A binder for this ABM domain-containing protein from Ceratobasidium sp. AG-Ba faced a mixed surface, where greasy and charged side chains lie close together across helices, strands and loops. The chemical problem was to bury the former without leaving the latter short of partners.

Target sequence: MDTNLENLKGKIILHGHITAKEGQAERLQGLAKDIHDYALAGNEPGCLAHKLCRNGNDFLVFEEFASVEAVKAHRESPPFQAFLSEIEGGALSTGPPQMAFYEEV

Starting minibinder, 76 residues: GSLLEILLAALKRADDRDEDSAMQFFWFFYQFFGSDAIEKLLEEKDSPLAKFFRKYADRFKKEDPKFYEKFKKYFQ

Backbone model:
Amino acid sequence: MDTNLENLKGKIILHGHITAKEGQAERLQGLAKDIHDYALAGNEPGCLAHKLCRNGNDFLVFEEFASVEAVKAHRESPPFQAFLSEIEGGALSTGPPQMAFYEEV
Amino acid sequence: GSLLEILLAALKRADDRDEDSAMQFFWFFYQFFGSDAIEKLLEEKDSPLAKFFRKYADRFKKEDPKFYEKFKKYFQ
């Protein structure tokens, strides 16, 4: 598996998918909403779009960043680190987010 | 930094659950850190990540042979 985020230039588009364990969707949504709200509240000027979507236990996020540096800043945000710590416990989701990164053309 | 501490804790916790979880969390974090950061963590032979690589060498080889060959010296 090749990580090439740093090879992408210009705007970065990413999507992520994560599935809550049975009974955990509302908790997962709350943690993901904290990430969403923090990024769009002016804390991350390089976060150009952030759409958090849900279907049952399945969550999709669609995100647009001005640069690779903006993506790095996003992963350093306090709510992102809190989210990551919660999913690492294994009780919240079936696994980590499945992510893919793209350049906008 | 704190992301590195989170990574190592995640791999340990996932490894305590099962092999599939351990590999999924490693690939997730690899997407964010890239090769250079992972190699720095592997420089110490007895580091937790170095031990993880040797423990799961067969899984790395099966799941991503190109990754395995690129990092081959760290699997021994």

All structures here were computed, and every binding outcome is a prediction drawn from them rather than a measurement.

## Design 1: F25E/Q31S

F25E/Q31S altered the binder's second helix, whose original contacts were unknown because the start could not be placed reliably on the target. Against the start, predicted binding was judged worse. This variant also lacked a dependable pose, so no contacts explained the result, and the start remained the current lead.

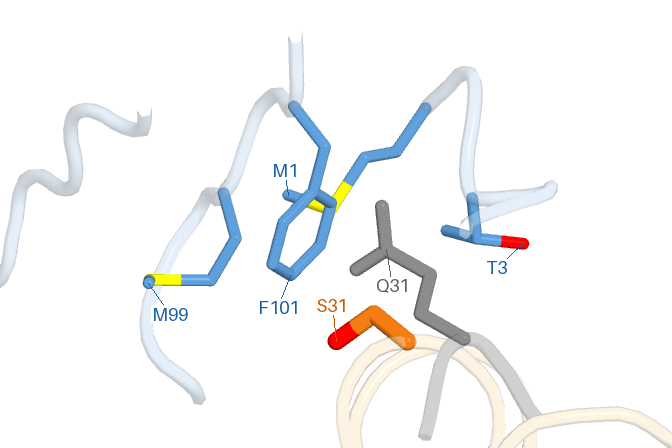
Q31S near target M1, T3, M99 and F101, with the old side chain gray, the new one orange and target residues blue. Each close-up shows one of several predicted models, with close polar atoms joined by dashes; a bond that most other predictions lack is treated as absent in the text.

## Design 2: I6R/L7M/F25W

I6R/L7M/F25W replaced hydrophobic residues in the first two helices, again with no known contacts. The variant was predicted to be better able to bind, and became the current lead.

A defined pose emerged. Binder R6 formed a salt bridge with target E88, hydrogen-bonded to the Q81 backbone and lay against S85. Binder W25 rested on target I87, E88 and P96, while binder M7 only grazed target L84. Charge pairing beside a broad aromatic contact plausibly settled the pose, though no mutation was isolated.

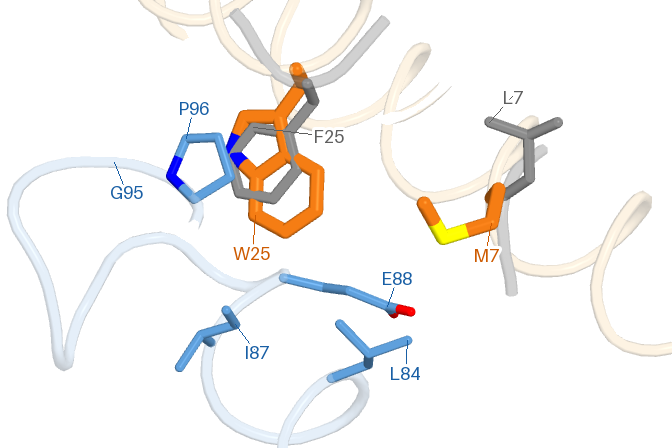
F25W and L7M with target L84, I87, E88 and P96.

## Design 3: F32E/D64M

Before F32E/D64M, binder F32, in the second helix, lay against target R75 and F80 and hydrogen-bonded to R75 through its backbone. Binder D64, in a loop, bonded to the backbone of target M1. With the mutations, the modeled complex seemed about as tightly bound, and the lead stood.

Binder E32 kept only the backbone bond, M64 made no lasting contact, and Q31 left target F101. The contacts did not explain why these losses cost so little.

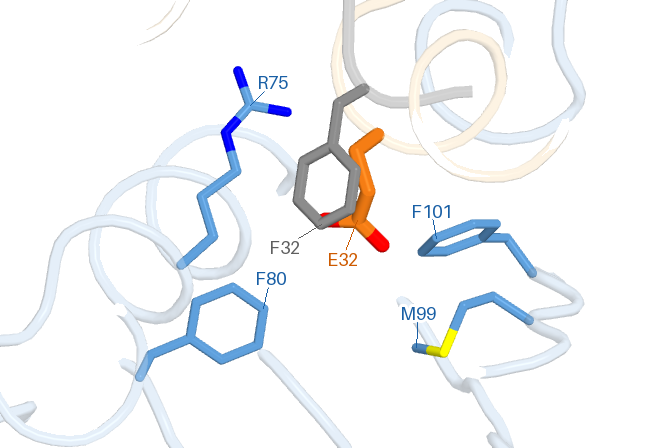
F32E with target R75, F80, M99 and F101.

## Design 4: F32Y/D64A

F32Y/D64A changed the same binder residues, the ring on target R75 and F80 and the acid bonded to target M1. It appeared to have little effect on predicted binding and was not kept.

Binder Y32 lay against target R75 and F101, and A64 lost the M1 bond. As in design 3, binder D36 came near the like charge of target E6. Gains and losses may have canceled.

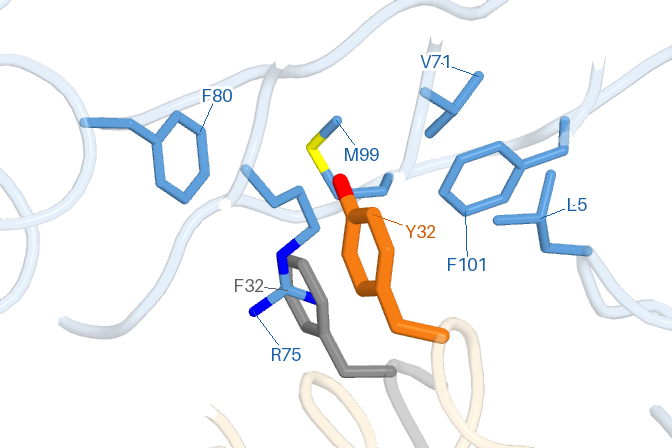
F32Y with target R75, F80, M99 and F101.

## Design 5: W27T/F32Y

W27T/F32Y was examined next. In the second helix, binder W27 had touched target M1, and F32 target R75 and F80. Predicted binding was greatly enhanced, making this the current lead.

Binder T27 still touched target M1, now joined by binder F26. Binder Y32 lay against target R75 and L84 and hydrogen-bonded to Q81 and the R75 backbone, although binder R13 lost a salt bridge to target E88. Tyrosine's ring and hydroxyl seemed suited to this partly polar patch. Since F32Y brought no gain alongside D64A, however, the smaller residue 27 or the retained D64 may also have mattered.

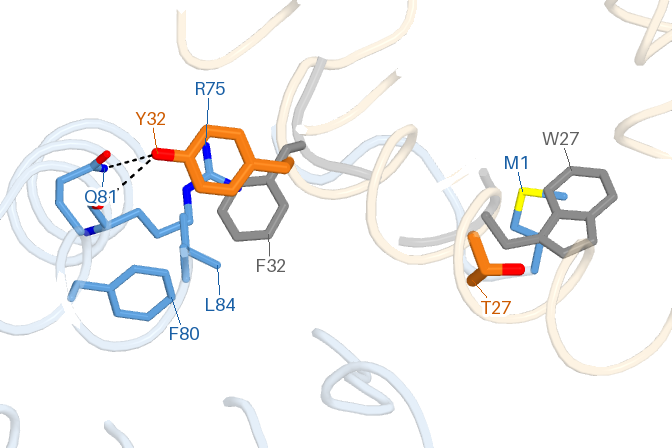
F32Y and W27T with target M1, R75, Q81 and L84.

## Design 6: L3P/F28L/Q31D

L3P/F28L/Q31D replaced binder L3, on target L84; binder F28, on target L84, P96, P97 and M99; and binder Q31, which touched target F101 and made hydrogen bonds involving R75 and the M99 backbone. Against the current lead, computed binding was judged far worse.

No reliable pose remained, and the variant was dropped. Proline in the first helix, a smaller hydrophobe and a charge beside greasy residues were all possible causes.

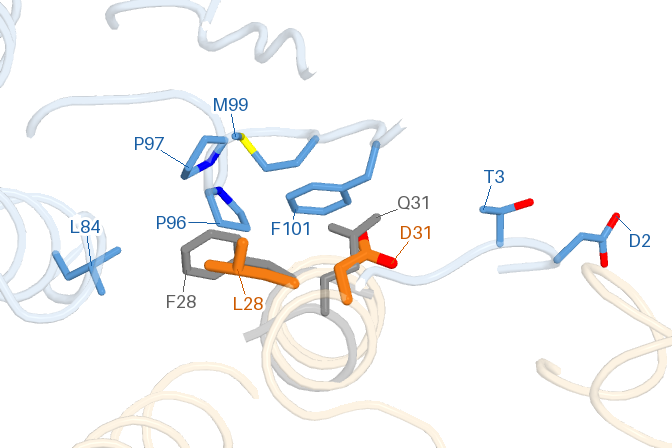
Q31D and F28L with target L84, P96, P97, M99 and F101.

## Design 7: L3M

L3M alone changed the first-helix leucine that rested on target L84. It was predicted to leave the binder less able to bind, and was discarded.

Binder M3 still touched target L84. Binder R6 lost its S85 hydrogen bond and E88 packing on the target, while other polar contacts formed. Methionine apparently offered nothing new, but the contacts gave no clear cause for the decline.

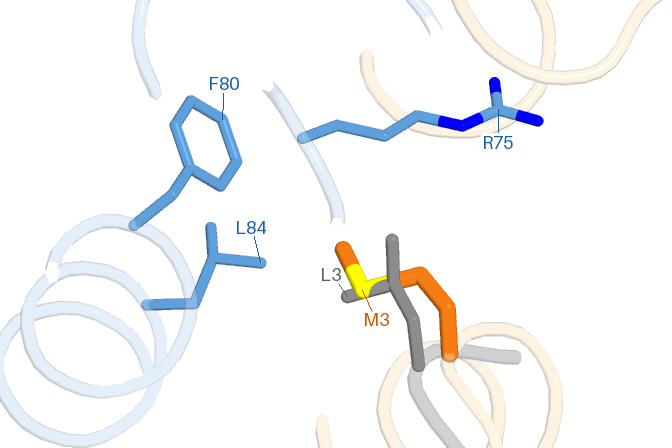
L3M with target R75, F80 and L84, the old binder laid onto the new pose.

## Design 8: L3R

L3R put a positive charge in place of that leucine on target L84. With it, the modeled complex seemed more tightly bound, and it became the current lead.

Binder R3 lay along target L84 and E88, formed a salt bridge with E88, and hydrogen-bonded to the side chain and backbone of Q81. Binder M7 settled onto target L84 and E88, although R6 and Y32 gave up some contacts. Arginine probably kept the greasy contact through its stem while reaching polar partners that leucine and methionine could not satisfy.

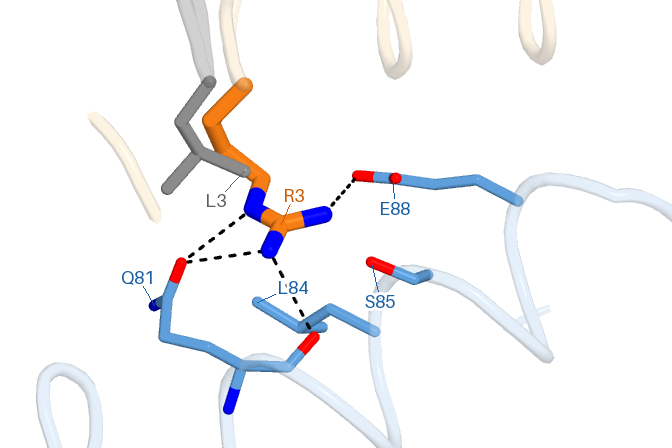
L3R with target Q81, L84, S85 and E88.

## Design 9: R3N/F26L/D64P

R3N/F26L/D64P replaced the binder arginine spanning target Q81, L84 and E88, along with binder residues that touched target M1. It appeared to impair predicted binding severely and was not kept.

Binder N3 only brushed target Q81, and L26 and P64 held no lasting contact. Binder T27 and Y30 also left target M1. Asparagine was probably too short to substitute for arginine, but the losses around M1 could have mattered as much.

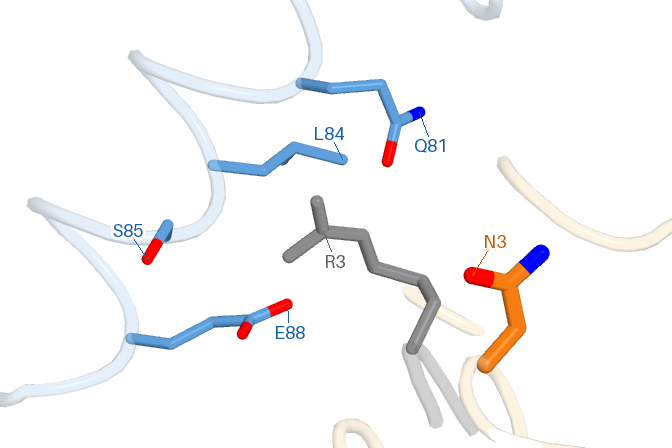
R3N with target Q81, L84, S85 and E88.

## Design 10: Q31M/F67W

In Q31M/F67W, the old binder Q31 had bonded to the target M99 backbone and touched F101, while binder F67, in the fifth helix, had touched target M1. Predicted binding was diminished, so the lead stood.

Binder M31 lay against target M99 and F101 but lost the M99 hydrogen bond. Binder W67 kept touching target M1, though T27 did not. Extra greasy contact may not have repaid the lost bond, though W67 could share the blame.

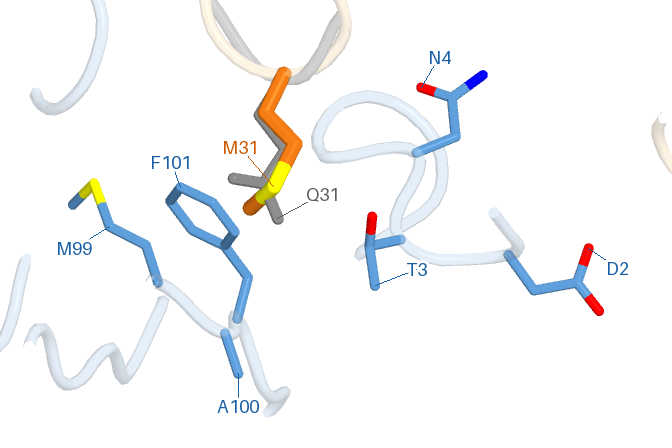
Q31M with target T3, M99, A100 and F101.

## Design 11: K45R

K45R changed a binder loop residue with no persistent target contact. Computed binding was judged about equivalent, and the mutation was not retained. Binder R45 also stayed clear of the target, as expected for a conservative swap away from the interface.

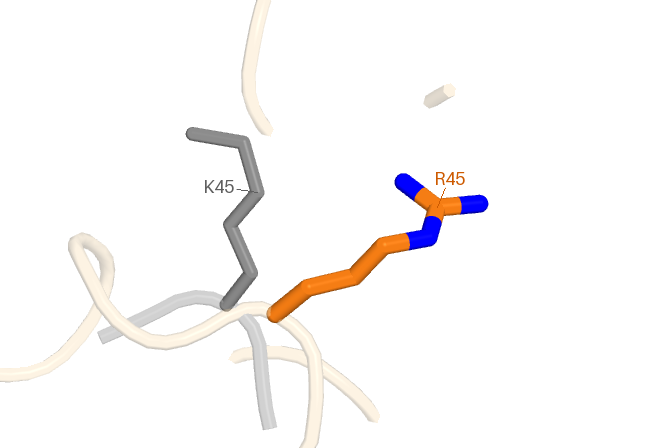
K45R, with no target residue close enough to be drawn.

## Design 12: Y30F

Y30F removed the hydroxyl from a second-helix ring that touched target M1 and T3. The binder was predicted to be about as able to bind, and the lead was unchanged. Binder F30 kept target M1 but lost T3, suggesting that neither the hydroxyl nor that contact contributed much.

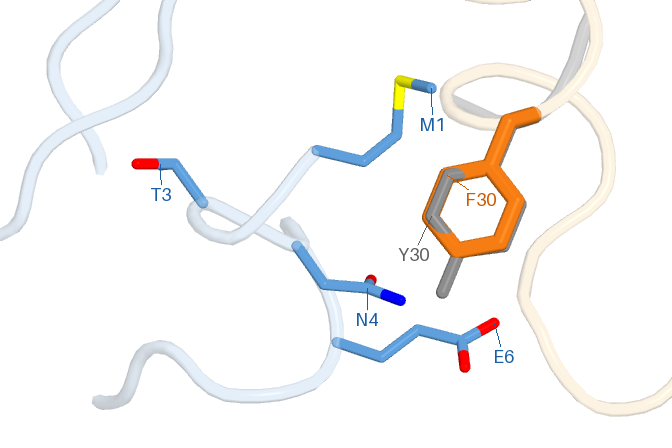
Y30F with target M1, T3, N4 and E6.

## Design 13: R3E/F26V/K70H

R3E/F26V/K70H changed binder R3, paired with target E88; binder F26, on target M1; and binder K70, in the fifth helix, salt-bridged to target E6. The modeled complex seemed far more loosely bound, and the variant was dropped.

Binder E3 scarcely reached target Q81 and L84, while V26 and H70 lost their partners. An acid near target E88 was probably unwelcome, but the effects could not be separated.

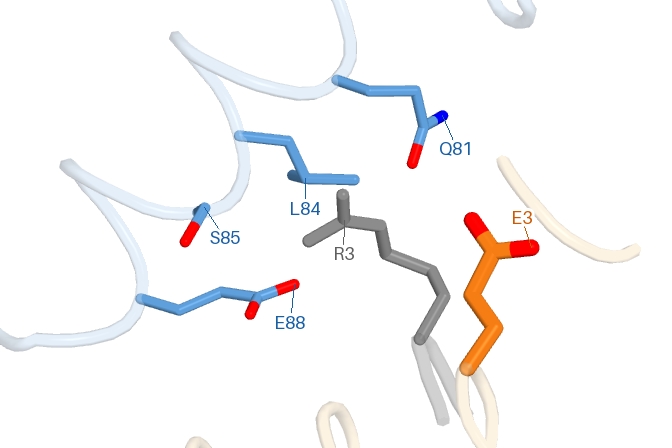
R3E with target Q81, L84, S85 and E88.

## Design 14: R3M/F28L

R3M/F28L replaced the binder arginine on target Q81, L84 and E88, and the binder ring on target L84, P96, P97 and M99. It appeared to impair predicted binding sharply and was discarded.

Binder M3 lay against target R75, E76, F80 and L84, with no bridge to E88. Binder L28 kept only target P97 and M99, and binder M7 left target L84 and E88. Lost charge pairing and poorer hydrophobic filling probably both contributed.

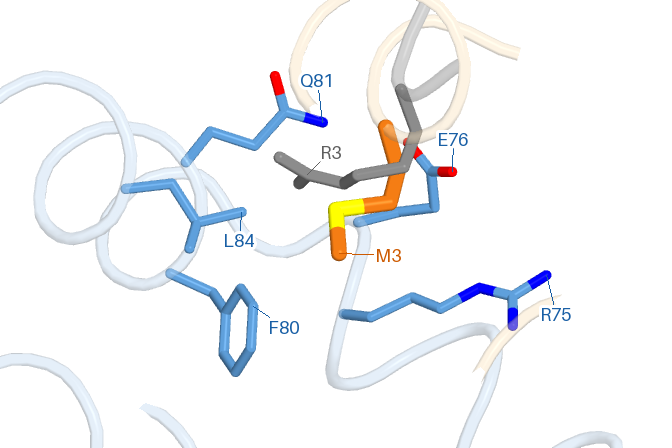
R3M with target R75, E76, F80 and L84, the old binder laid onto the new pose.

## Design 15: Y30I/Q31M

Y30I/Q31M altered binder Y30, on target M1 and T3, and binder Q31, bonded to the target M99 backbone. Predicted binding was reduced, and the lead stood.

Binder I30 just skimmed target T3. Binder M31 touched target R75 and F101 but again lacked the M99 bond, and binder F28 also left target M99. The repeat pointed toward a preference for glutamine, although losing the neighboring ring confounded it.

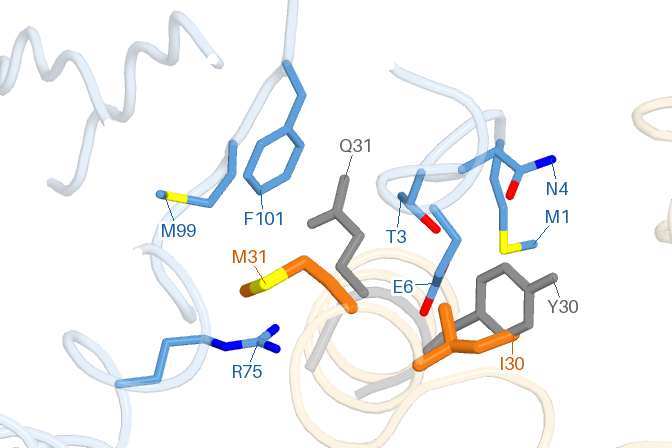
Q31M and Y30I with target M1, T3, R75, M99 and F101.

## Design 16: L4A/S21V

L4A/S21V changed residues in the binder's first and second helices, neither in steady contact with the target. Computed binding was judged better, and this became the current lead.

Binder A4 remained out of contact, V21 lightly touched target T94 and G95, and binder Q24 came to rest on target Q98. A small adjustment in seating may have helped, but these contacts explained little.

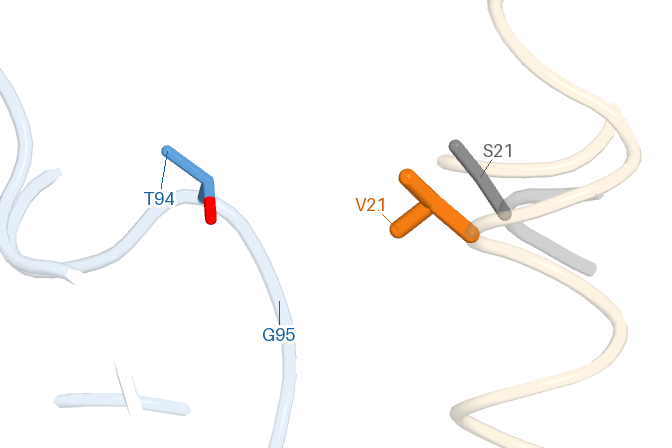
S21V with target T94 and G95.

## Design 17: Y32D/D64N

Before Y32D/D64N, binder Y32 touched target R75 and L84 and bonded to Q81, while binder D64 bonded to the target M1 backbone near the like charge of D2. The variant was predicted to be far less able to bind, and was not kept.

Binder D32 formed a salt bridge with target R75 but lost Q81 and L84, and binder R3 lost part of its hold. Binder N64 kept the M1 bond, so losing tyrosine seemed the likelier cause. F32E had been tolerated in design 3, but that lead lacked the tyrosine's contacts.

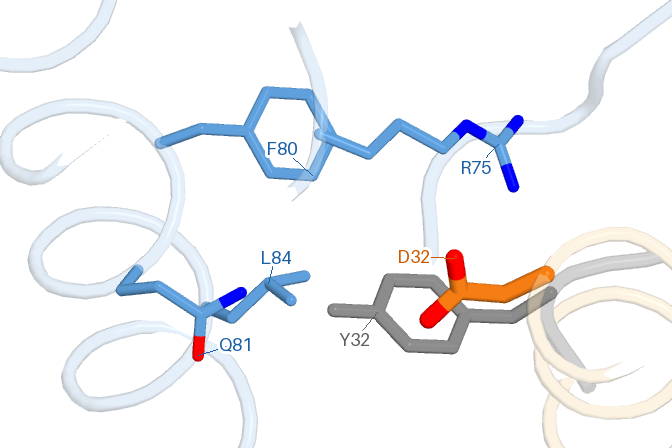
Y32D with target R75, F80, Q81 and L84.

## What the target wanted

Design 16 was the best overall, predicted to bind far better than the start and with a confidently modeled interface. It carried L3R/L4A/I6R/L7M/S21V/F25W/W27T/F32Y.

Final sequence: GSRAERMLAALKRADDRDEDVAMQWFTFFYQYFGSDAIEKLLEEKDSPLAKFFRKYADRFKKEDPKFYEKFKKYFQ

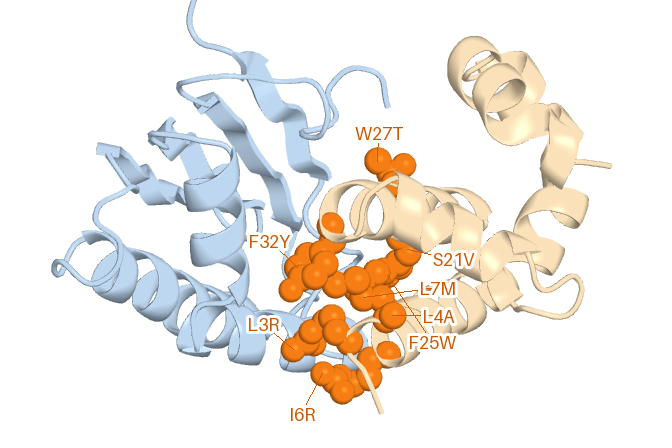
The whole final complex, target pale blue and binder pale orange, with side chains that differ from the start as orange spheres.

The predictions favored long, positive side chains facing target E88, supplied by binder R3 and R6. R3, which also reached target Q81 and L84, was the only gain isolated by a single mutation. Binder M7, W25 and F28 provided hydrophobic cover across target L84, I87, P96, P97 and M99.

On less direct evidence, they favored tyrosine at binder position 32, among target R75, Q81 and L84, and glutamine at 31, to bond with the target M99 backbone. Binder aromatics at 26, 30, 60 and 67 gathered around target M1, with position 30 accepting either tyrosine or phenylalanine.

The predictions argued against methionine at binder position 3. Always in combination with other mutations, they also disfavored short or acidic residues there, smaller side chains at 26 and 28, methionine at 31, and trading the tyrosine at 32 for a salt bridge.